Engineer: The target is a CRM domain-containing protein from Psittacicella.

Target sequence: MALKLTPAVKKELFGLSHDLKPVVMIGQNLLTDSLIAEFNNSIDHHELIKVKMSFEGDTSAERKEIRQAICQEILNQTTGVELIKIIGNIAVFYKPSKARKVEEKLKLWRASRG

Starting antibody Fv: VH: QVQLQESGPGLVKPSETLSLTCTVSGGSISIRSEFWGWIRQPPGKGLEWIGSIPFGRQTYYNPSLKSRVTISVDTSKNQFSLKMNSMTAADTAVYYCARLRPVASPDDENTVHYIFDYWGQGTLVTVSS VL: QSALTQPPSVSGAPGQRVAISCTGSSANIGGGYDVHWYQQLPRTAPKLLIYGNSRRPSGVPDRFSGSQSGTSASLVITGLQPEDEADYFCQSSEDGGKILVFGTGTKVTVL

Computed backbone of the complex, before any changes:
């Protein structure tokens, strides 16, 4: 069974993301192969990243559902990635590191298992 | 109002490849921002999802059909297509193209639900020797 | 993966109430994937009838209602009309929306 972050751990990770700038930009071409590769490289390196979605739509409600669908599609095309939060056109994703920081991140992760 | 129309041959010989096209029309349409799919229905039987192409790029297929199905998009013509190899009599059905629309749950930001909100009229494909 | 299970047929007289069940599993309905319903009149394409378990598109009469509980869903038609004689299919999703699944279908006969 895949491990899940608790709401409390997700809220903590969202707080940690507050000062981050988006490192992946999704534009009019949406989810290209090169964008997924860029996403994977960025999240493997940074673990906690912001993705900015900048594209046009008819209404804010339609854009919201499309933004949610984009985020689900990113999760579908990646492994080990968790969606932390969507606020407006910004999505926050988390992927645990394999490096020595793993013990520090495991502290947060194990709190989510409770 | 979005309208979809299937086109292609009504008769296919066994072992040959079915090729169908869905033409999308009505209003301002953007194949990149909408989701498209194919469904079939054998005569007198139920609906079977064949596959989907969200955002006009990544495809997802019914596992039972995946090895013989390809869905693709031609944005210059507002069309998307279905190819199905190695047709048999069991593949005789009405084939529908449809638009998928994402619907989000307020309580689960990680889960998106898809509905088929517009359907073509369907085209009968008969596989006969 | 398996289809969602529906009764093959239900029947009722005009004005009566009929209910159509749709039974799934923890992989779909029980996993938080909503249930949608389609009406297929004879020799026509299916038409969206109910989505998001219980929401009606514009133009669908309020005598059609849907609900979901656990791994199952139900479509209820009250005040049954002759034009309601059709096939009805439920639909859900699996695996993050990658897999879409239809129910086996229910023929509604108006007596």
């Amino acid at each position: 069974m895949a491990l899940k972050l608790t709401p409390a751990v997700k809220k903590e990770l969202f707080g940690l993301s507050h000062d981050l700038k988006p490192v992946v930009m999704i534009g009019q071409n949406l989810l290209t192969d090169s964008l997924i590769a860029e996403f994977n490289n960025s999240i493997d390196h940074h673990e906690l990243i912001k993705v900015k979605m900048s594209f046009e739509g008819d209404t804010s409600a339609e854009r919201k559902e499309i933004r949610q669908a984009i985020c689900q599609e990113i999760l579908n095309q990646t492994t080990g990635v968790e969606l932390i939060k969507i606020i407006g056109n910004i999505a926050v994703f988390y992927k645990p590191s394999k490096a020595r920081k793993v013990e520090e991140k495991l502290k947060l992760w194990r709190a989510s298992r409770g | 109002q979005v309208q979809l129309q299937e086109s292609g041959p009504g008769l296919v010989k066994p072992s040959e490849t079915l090729s169908l096209t869905c033409t999308v029309s009505g209003g301002s349409i953007s194949i990149r921002s909408e989701f498209w799919g194919w469904i079939r229905q054998p005569p007198g039987k139920g609906l079977e999802w064949i596959g989907s192409i969200p955002f006009g790029r990544q495809t997802y297929y019914n596992p039972s059909l995946k090895s013989r199905v390809t869905i693709s998009v031609d944005t210059s013509k507002n069309q998307f297509s279905l190819k199905m190899n190695s047709m048999t009599a069991a593949d005789t059905a009405v084939y529908y193209c449809a638009r998928l629309r994402p619907v989000a749950s307020p309580d689960d930001e990680n889960t998106v639900h898809y509905i088929f909100d517009y359907w073509g009229q369907g085209t009968l494909v008969t596989v006969s020797s | 993966q398996s289809a969602l299970t529906q009764p093959p047929s239900v029947s009722g007289a005009p004005g009566q109430r009929v209910a159509i069940s749709c039974t799934g599993s923890s992989a779909n309905i029980g996993g938080g994937y909503d249930v949608h319903w389609y009406q297929q009149l004879p020799r026509t394409a299916p038409k969206l009838l109910i989505y998001g378990n219980s929401r009606r598109p514009s133009g669908v009469p309020d005598r059609f209602s849907g609900s979901q509980s656990g791994t199952s869903a139900s479509l209820v038609i009250t005040g049954l009309q002759p034009e309601d004689e059709a096939d009805y299919f439920c639909q859900s999703s699996e695996d993050g929306g990658k897999i879409l699944v239809f129910g086996t279908g229910t023929k509604v006969t108006v007596l």

Analyst: All structures and changes in binding here are predictions, not measurements.

Engineer: Numbering each chain sequentially, the first trial swaps VH Arg32 to Leu, Pro102 to Ser and Asn110 to Leu. What happens?

Analyst: It ranks lower, so the starting design remains the baseline. VH Leu32 grazes the target's Leu30, as arginine does. Ser102 hydrogen-bonds to the backbone of target Glu65 but gives up proline's packing against Glu65 and Ala69. Leu110 keeps target Leu83 and adds Ile86. Losing proline's fit and rigidity may outweigh the gains, though no swap is isolated.

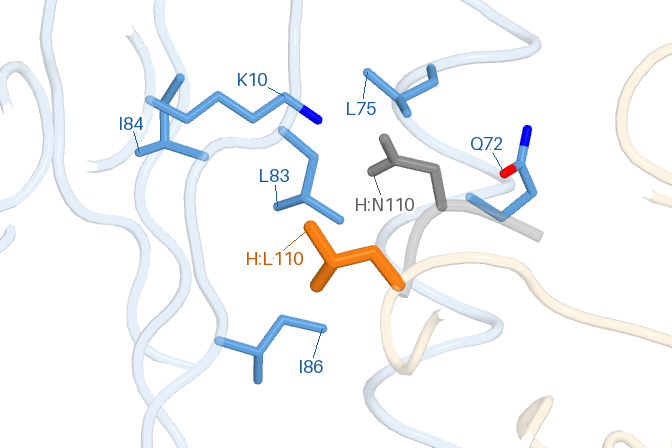
VH Asn110 to Leu near target Leu83 and Ile86, with the old side chain gray, the new one orange and target residues blue. These views use one predicted model apiece and draw its polar contacts as dashes; the text follows the consensus of the predictions, so the two can differ.

Engineer: What about VH Ile29 to Ser and Gln58 to Tyr, with VL Gly96 to Lys?

Analyst: Predicted affinity rises sharply, and all three enter the baseline. VH Gln58 rests against target Gln77, whereas Tyr58 also covers Leu31 and Glu73. A broad ring with a polar tip plausibly suits that mixed surface, but the credit belongs to the set. VH position 29 has no stable contact either way, and VL Lys96 keeps a backbone hydrogen bond to target Gln72 while losing the one to Asn76.

Elsewhere, VH Val112 gains a backbone hydrogen bond to target Gln72. VH Arg57 loses its bond to the backbone of target Asn29, and VH Glu109 its salt bridge with target Lys85.

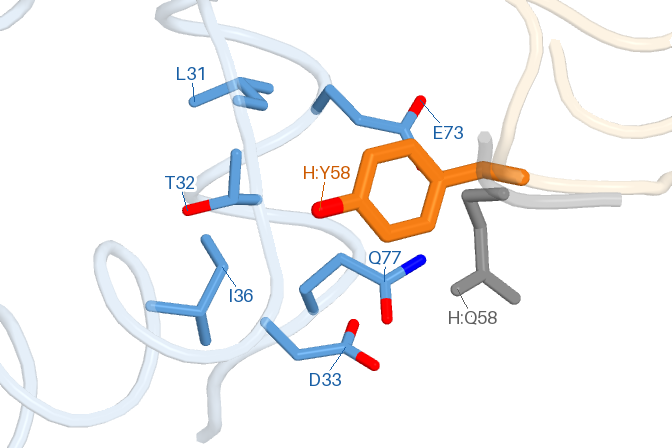
VH Gln58 to Tyr, with target Leu31, Glu73 and Gln77.

Engineer: And VL Lys98 to Arg, in CDR-L3?

Analyst: The ranking is essentially unchanged, and lysine stays. Both long, positive side chains lie against target Asn76, so they seem interchangeable here.

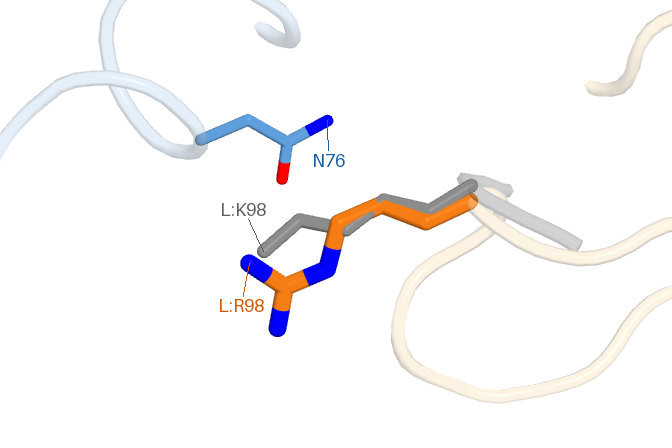
VL Lys98 to Arg beside target Asn76.

Engineer: Next come VH Ser33 to Ala and Phe55 to Val, plus VL Lys96 to Gln.

Analyst: The modelled interface deteriorates, so none is kept. VH Phe55, in CDR-H2, spans target Leu30, Leu31, Ala69, Ile70 and Glu73. The smaller valine misses both leucines, a likely cost, and VH Arg57 loses a hydrogen bond to the backbone of target Leu31.

VH Ala33 picks up faint contact with target Glu56 and Ile66, and VL Gln96 shifts its backbone bond from target Gln72 to Asn76. New hydrogen bonds from VH Tyr58 to target Asp33 and VH Glu109 to target Gln68 don't compensate.

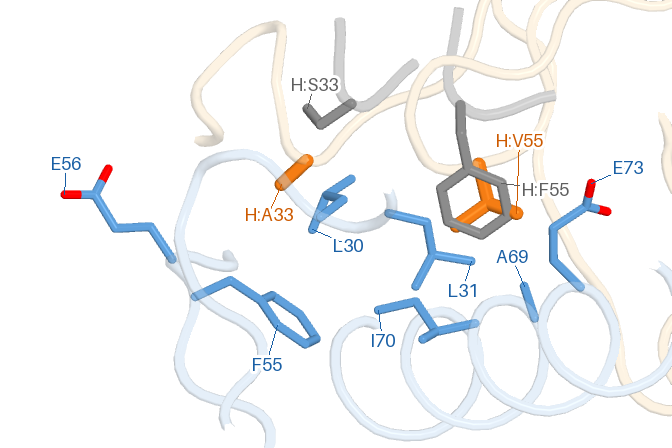
VH Phe55 to Val and Ser33 to Ala, with target Leu30, Leu31, Glu56, Ala69 and Ile70.

Engineer: How does VH Ile31 to Arg fare in CDR-H1?

Analyst: Predicted affinity holds level, and the baseline stands. Isoleucine has no lasting contact in this model, while arginine leans on the target's own Phe55. VH Glu109 also gains a backbone hydrogen bond to target Gln68. Added contacts evidently need not add up to a benefit.

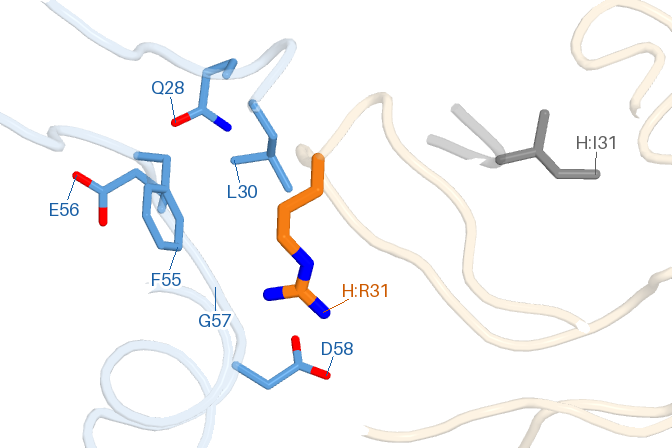
VH Ile31 to Arg near target Phe55 and Glu56, with the old binder overlaid on the new pose.

Engineer: Suppose the charge is reversed in CDR-H3, with VH Glu109 to Lys?

Analyst: It ranks about the same and isn't adopted. Glutamate only skims target Gln68, Leu83, Lys85 and Ile86, and lysine makes no consistent contact. VH Asn110 gains packing against target Ile86, while VH Val112 and VL Lys96 lose their backbone bonds to target Gln72. Charge at this position appears to matter little.

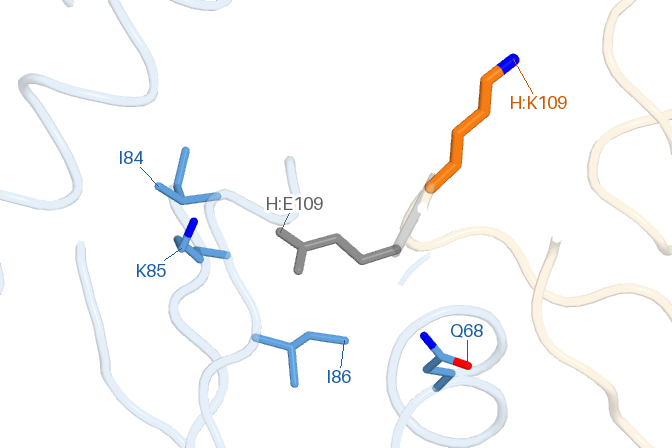
VH Glu109 to Lys, with target Gln68, Lys85 and Ile86.

Engineer: What does VH Pro54 to Leu do?

Analyst: The modelled interface improves, and Leu54 joins the baseline. The contacts don't really explain it: both residues just brush target Glu73, and the backbone bond that VH Glu109 gains to target Gln68 also appears in trials without a benefit. Removing proline's constraint may help CDR-H2 settle, but that is conjecture.

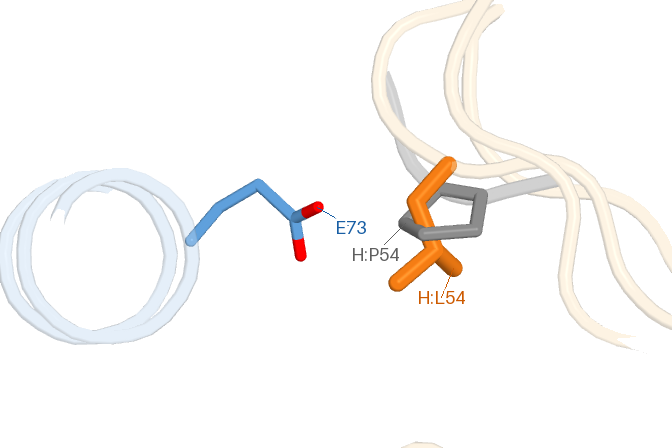
VH Pro54 to Leu beside target Glu73.

Engineer: Then VH Phe35 to Tyr and Val103 to Phe, together with VL Gly97 to Pro?

Analyst: Predicted affinity falls steeply, and the baseline is retained. VH Phe35 sits against target Ile66, but tyrosine only grazes Ile66 and Ala69, perhaps because its hydroxyl fits poorly on that nonpolar patch. VH Phe103 stays as marginal to target Glu65 as valine, and VL Pro97 presses closer to target Gln72 than glycine.

VH Arg57 gains a salt bridge with target Asp33, while VH Val112 loses its bond to target Gln72. The drop can't be assigned to one swap.

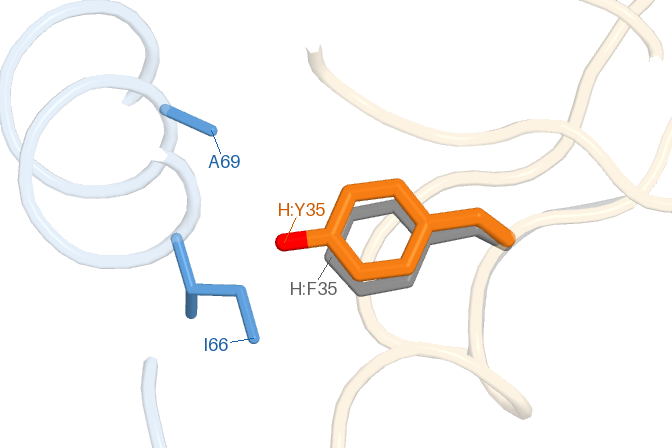
VH Phe35 to Tyr, with target Ile66 and Ala69.

Engineer: What if VL Gly97 to Pro comes instead with VL Lys96 to Arg and VH Thr111 to Arg?

Analyst: There is no real change in rank, so nothing carries forward. VL Lys96 only lightly touches target Gln72 and Asn76 in this baseline, whereas Arg96 makes backbone hydrogen bonds with both. Pro97 again meets target Gln72. VH Arg111 gives up threonine's slight contact with that residue, and VH Val112 loses its bond there. Proline is tolerated in this company, which casts suspicion on the previous trial's VH swaps.

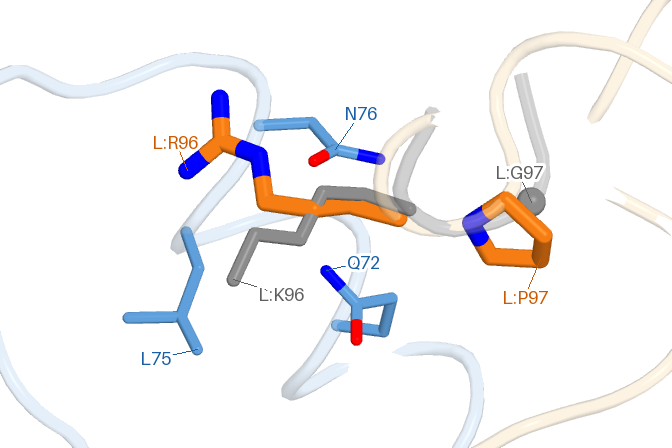
VL Lys96 to Arg and Gly97 to Pro, with target Gln72 and Asn76.

Engineer: How about VH Tyr114 to Lys alone?

Analyst: That ranks lower, and tyrosine stays. Its contact with target Ala69 and Gln72 is slight, and lysine has no stable contact. VH Phe35 also shifts from target Ile66 to Ala69, and VH Arg57 trades its bond to the backbone of target Leu31 for a salt bridge with Asp33. These wider shifts suggest that the ring helps position the binding loops.

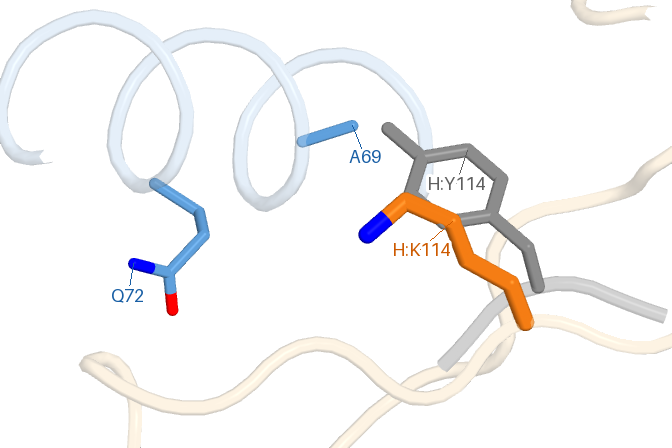
VH Tyr114 to Lys near target Ala69 and Gln72.

Engineer: Now take VH Arg57 to Tyr, Thr111 to Ala and Tyr114 to Asp.

Analyst: The modelled interface deteriorates badly, and all three are dropped. VH Arg57 bonds to the backbone of target Leu31 and lies along Thr32; tyrosine instead touches and hydrogen-bonds to Asp33. Ala111 and Asp114 lose their predecessors' light contacts. VH Arg32 gains a bond to the backbone of target Asn29, and VH Phe35 again moves from target Ile66 to Ala69. Losing Tyr114 probably contributes, given the lysine result, but the other swaps may too.

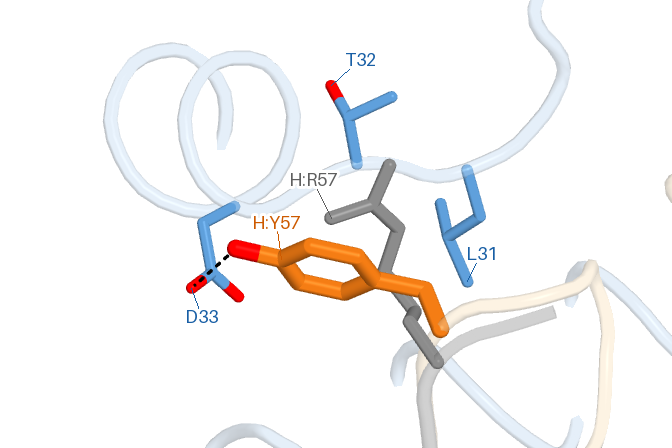
VH Arg57 to Tyr, with target Leu31, Thr32 and Asp33.

Engineer: What comes of VH Phe35 to Gln?

Analyst: Predicted affinity falls, so phenylalanine remains. Its packing against target Ile66 disappears, and glutamine finds no steady partner. Together with the tyrosine trial, this suggests a preference for a wholly nonpolar ring.

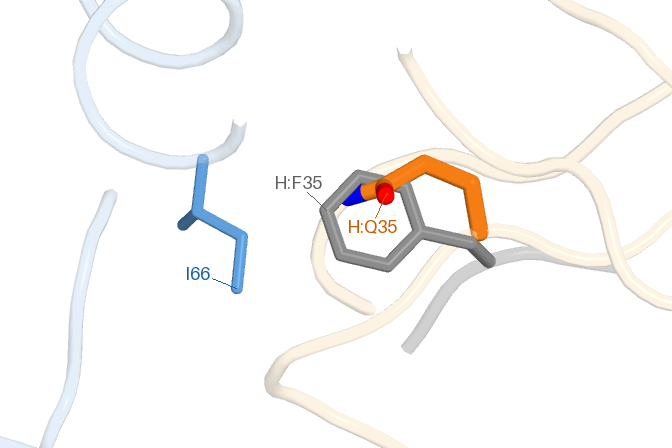
VH Phe35 to Gln beside target Ile66.

Engineer: And VH Tyr58 to Trp, Pro102 to Ala and Asn110 to Met?

Analyst: The combination ranks below the baseline and is set aside. VH Trp58 keeps tyrosine's contacts, adds target Thr32 and Ile36, and hydrogen-bonds to Gln77. However, Ala102 loosens against target Glu65 and Ala69, and Met110 keeps target Leu83 but loses Ile86. VH Phe35 slides from target Ile66 to Ala69, and VH Val112 loses its bond to target Gln72. Both trials replacing Pro102 rank lower, but both also replace Asn110, so their effects can't be separated.

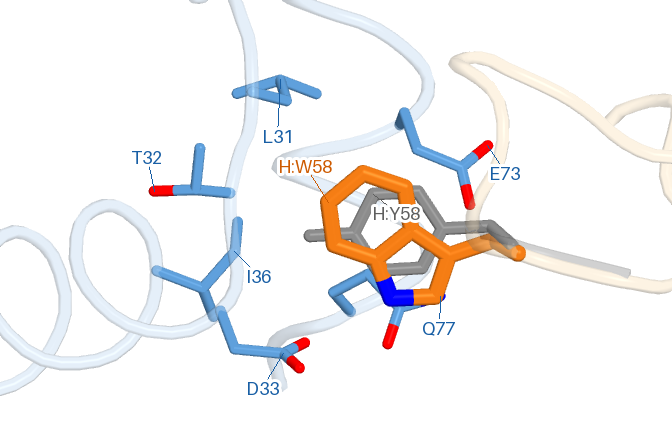
VH Tyr58 to Trp, with target Leu31, Thr32, Ile36, Glu73 and Gln77.

Engineer: Where do VH Ile31 to Ser, Glu34 to Phe and Glu109 to Asp lead?

Analyst: Predicted affinity hardly moves, leaving the baseline in place. VH Ile31 now nestles against target Phe55 and Ile66, while serine merely skims Glu56. VH Phe35 also loses target Ile66. In exchange, VH Phe34 reaches target Leu30, where glutamate has no firm contact, and Asp109 preserves the backbone bond to target Gln68. The nonpolar gains and losses may cancel.

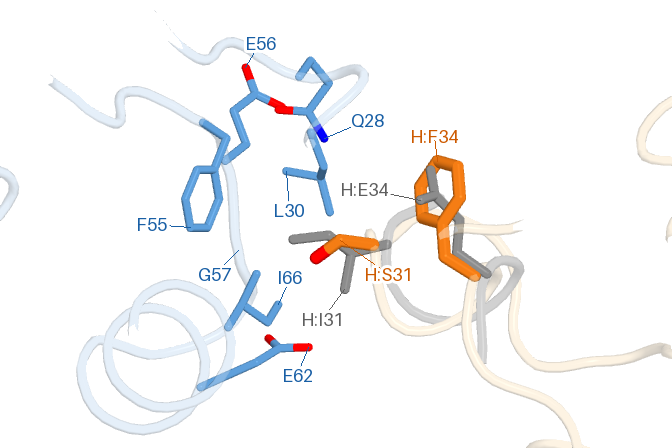
VH Ile31 to Ser and Glu34 to Phe, with target Leu30, Phe55, Glu56 and Ile66.

Engineer: What about VH Ser29 to Asn?

Analyst: It ranks level, and serine is kept. Serine just reaches target Asp58 and asparagine has no persistent contact, as fits a peripheral position.

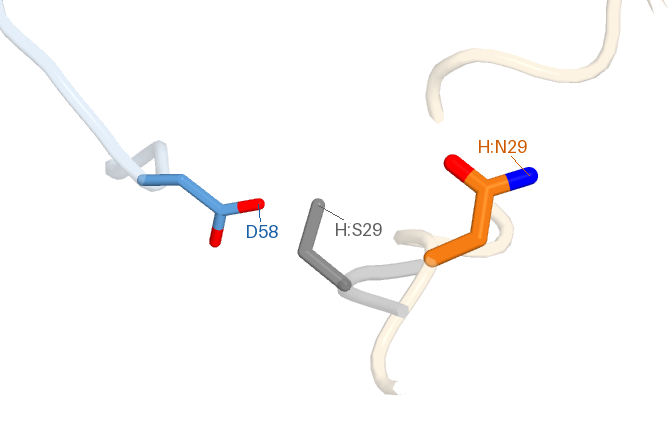
VH Ser29 to Asn near target Asp58.

Engineer: And VH Phe55 to Ile?

Analyst: The modelled interface deteriorates, so the baseline holds. Isoleucine retains target Leu30, Leu31, Ile70 and Glu73 but misses Ala69. VH Phe35 moves from target Ile66 to Ala69, and VH Arg57 gains the salt bridge with target Asp33. As with valine, a smaller branched side chain seems unable to cover what the flat ring does.

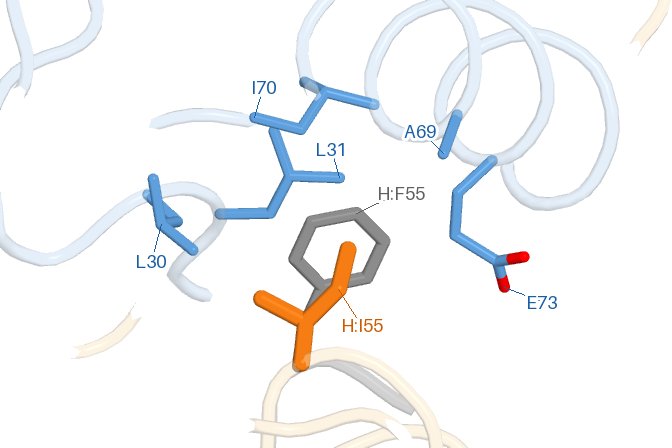
VH Phe55 to Ile, with target Leu30, Leu31, Ala69, Ile70 and Glu73.

Engineer: Which design is best overall?

Analyst: The one carrying VH Ile29 to Ser, Pro54 to Leu and Gln58 to Tyr, with VL Gly96 to Lys. It ranks far above the start, and its interface is confidently predicted.

Final sequences: VH: QVQLQESGPGLVKPSETLSLTCTVSGGSSSIRSEFWGWIRQPPGKGLEWIGSILFGRYTYYNPSLKSRVTISVDTSKNQFSLKMNSMTAADTAVYYCARLRPVASPDDENTVHYIFDYWGQGTLVTVSS VL: QSALTQPPSVSGAPGQRVAISCTGSSANIGGGYDVHWYQQLPRTAPKLLIYGNSRRPSGVPDRFSGSQSGTSASLVITGLQPEDEADYFCQSSEDKGKILVFGTGTKVTVL

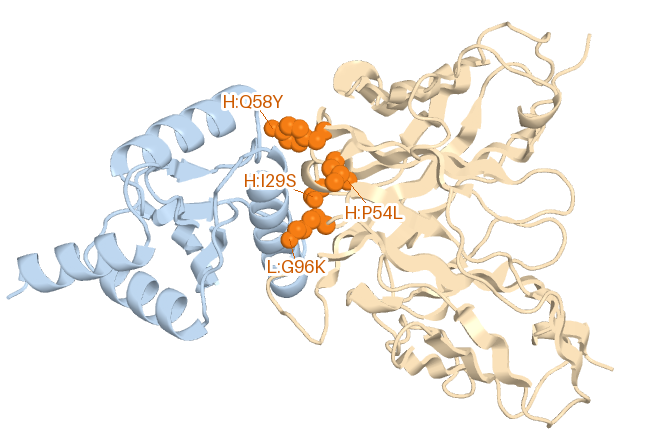
The whole final complex, with the target pale blue, the binder pale orange and side chains that differ from the start as orange spheres.

Engineer: So what does this target want from a binder?

Analyst: The predictions favor aromatic coverage of the target helix from Glu65 to Gln77 and the loop at Leu30 and Leu31. That means phenylalanine at VH 35 and 55, and probably tyrosine at VH 58. They also favor leucine over proline at VH 54 and keeping VH Tyr114, although neither touches much.

Around that core, VH Arg57 bonds to the backbone of target Leu31, and VH Pro102 and Asn110 meet the target's helix and strand, though none is varied alone. VH Tyr60 bonds to target Glu73 and Gln77, VH Arg101 pairs with target Glu65, and VH Val112 lies against target Gln68, Ala69 and Gln72; these positions are untested. VH 29, 31 and 109 and VL 98 tolerate the alternatives tried.

The predictions argue against shrinking VH Phe55, making VH 35 polar or putting a charge at VH 114. Nor do they reward extra contacts as such: VH Arg57 gains its salt bridge with target Asp33 only in designs that rank lower.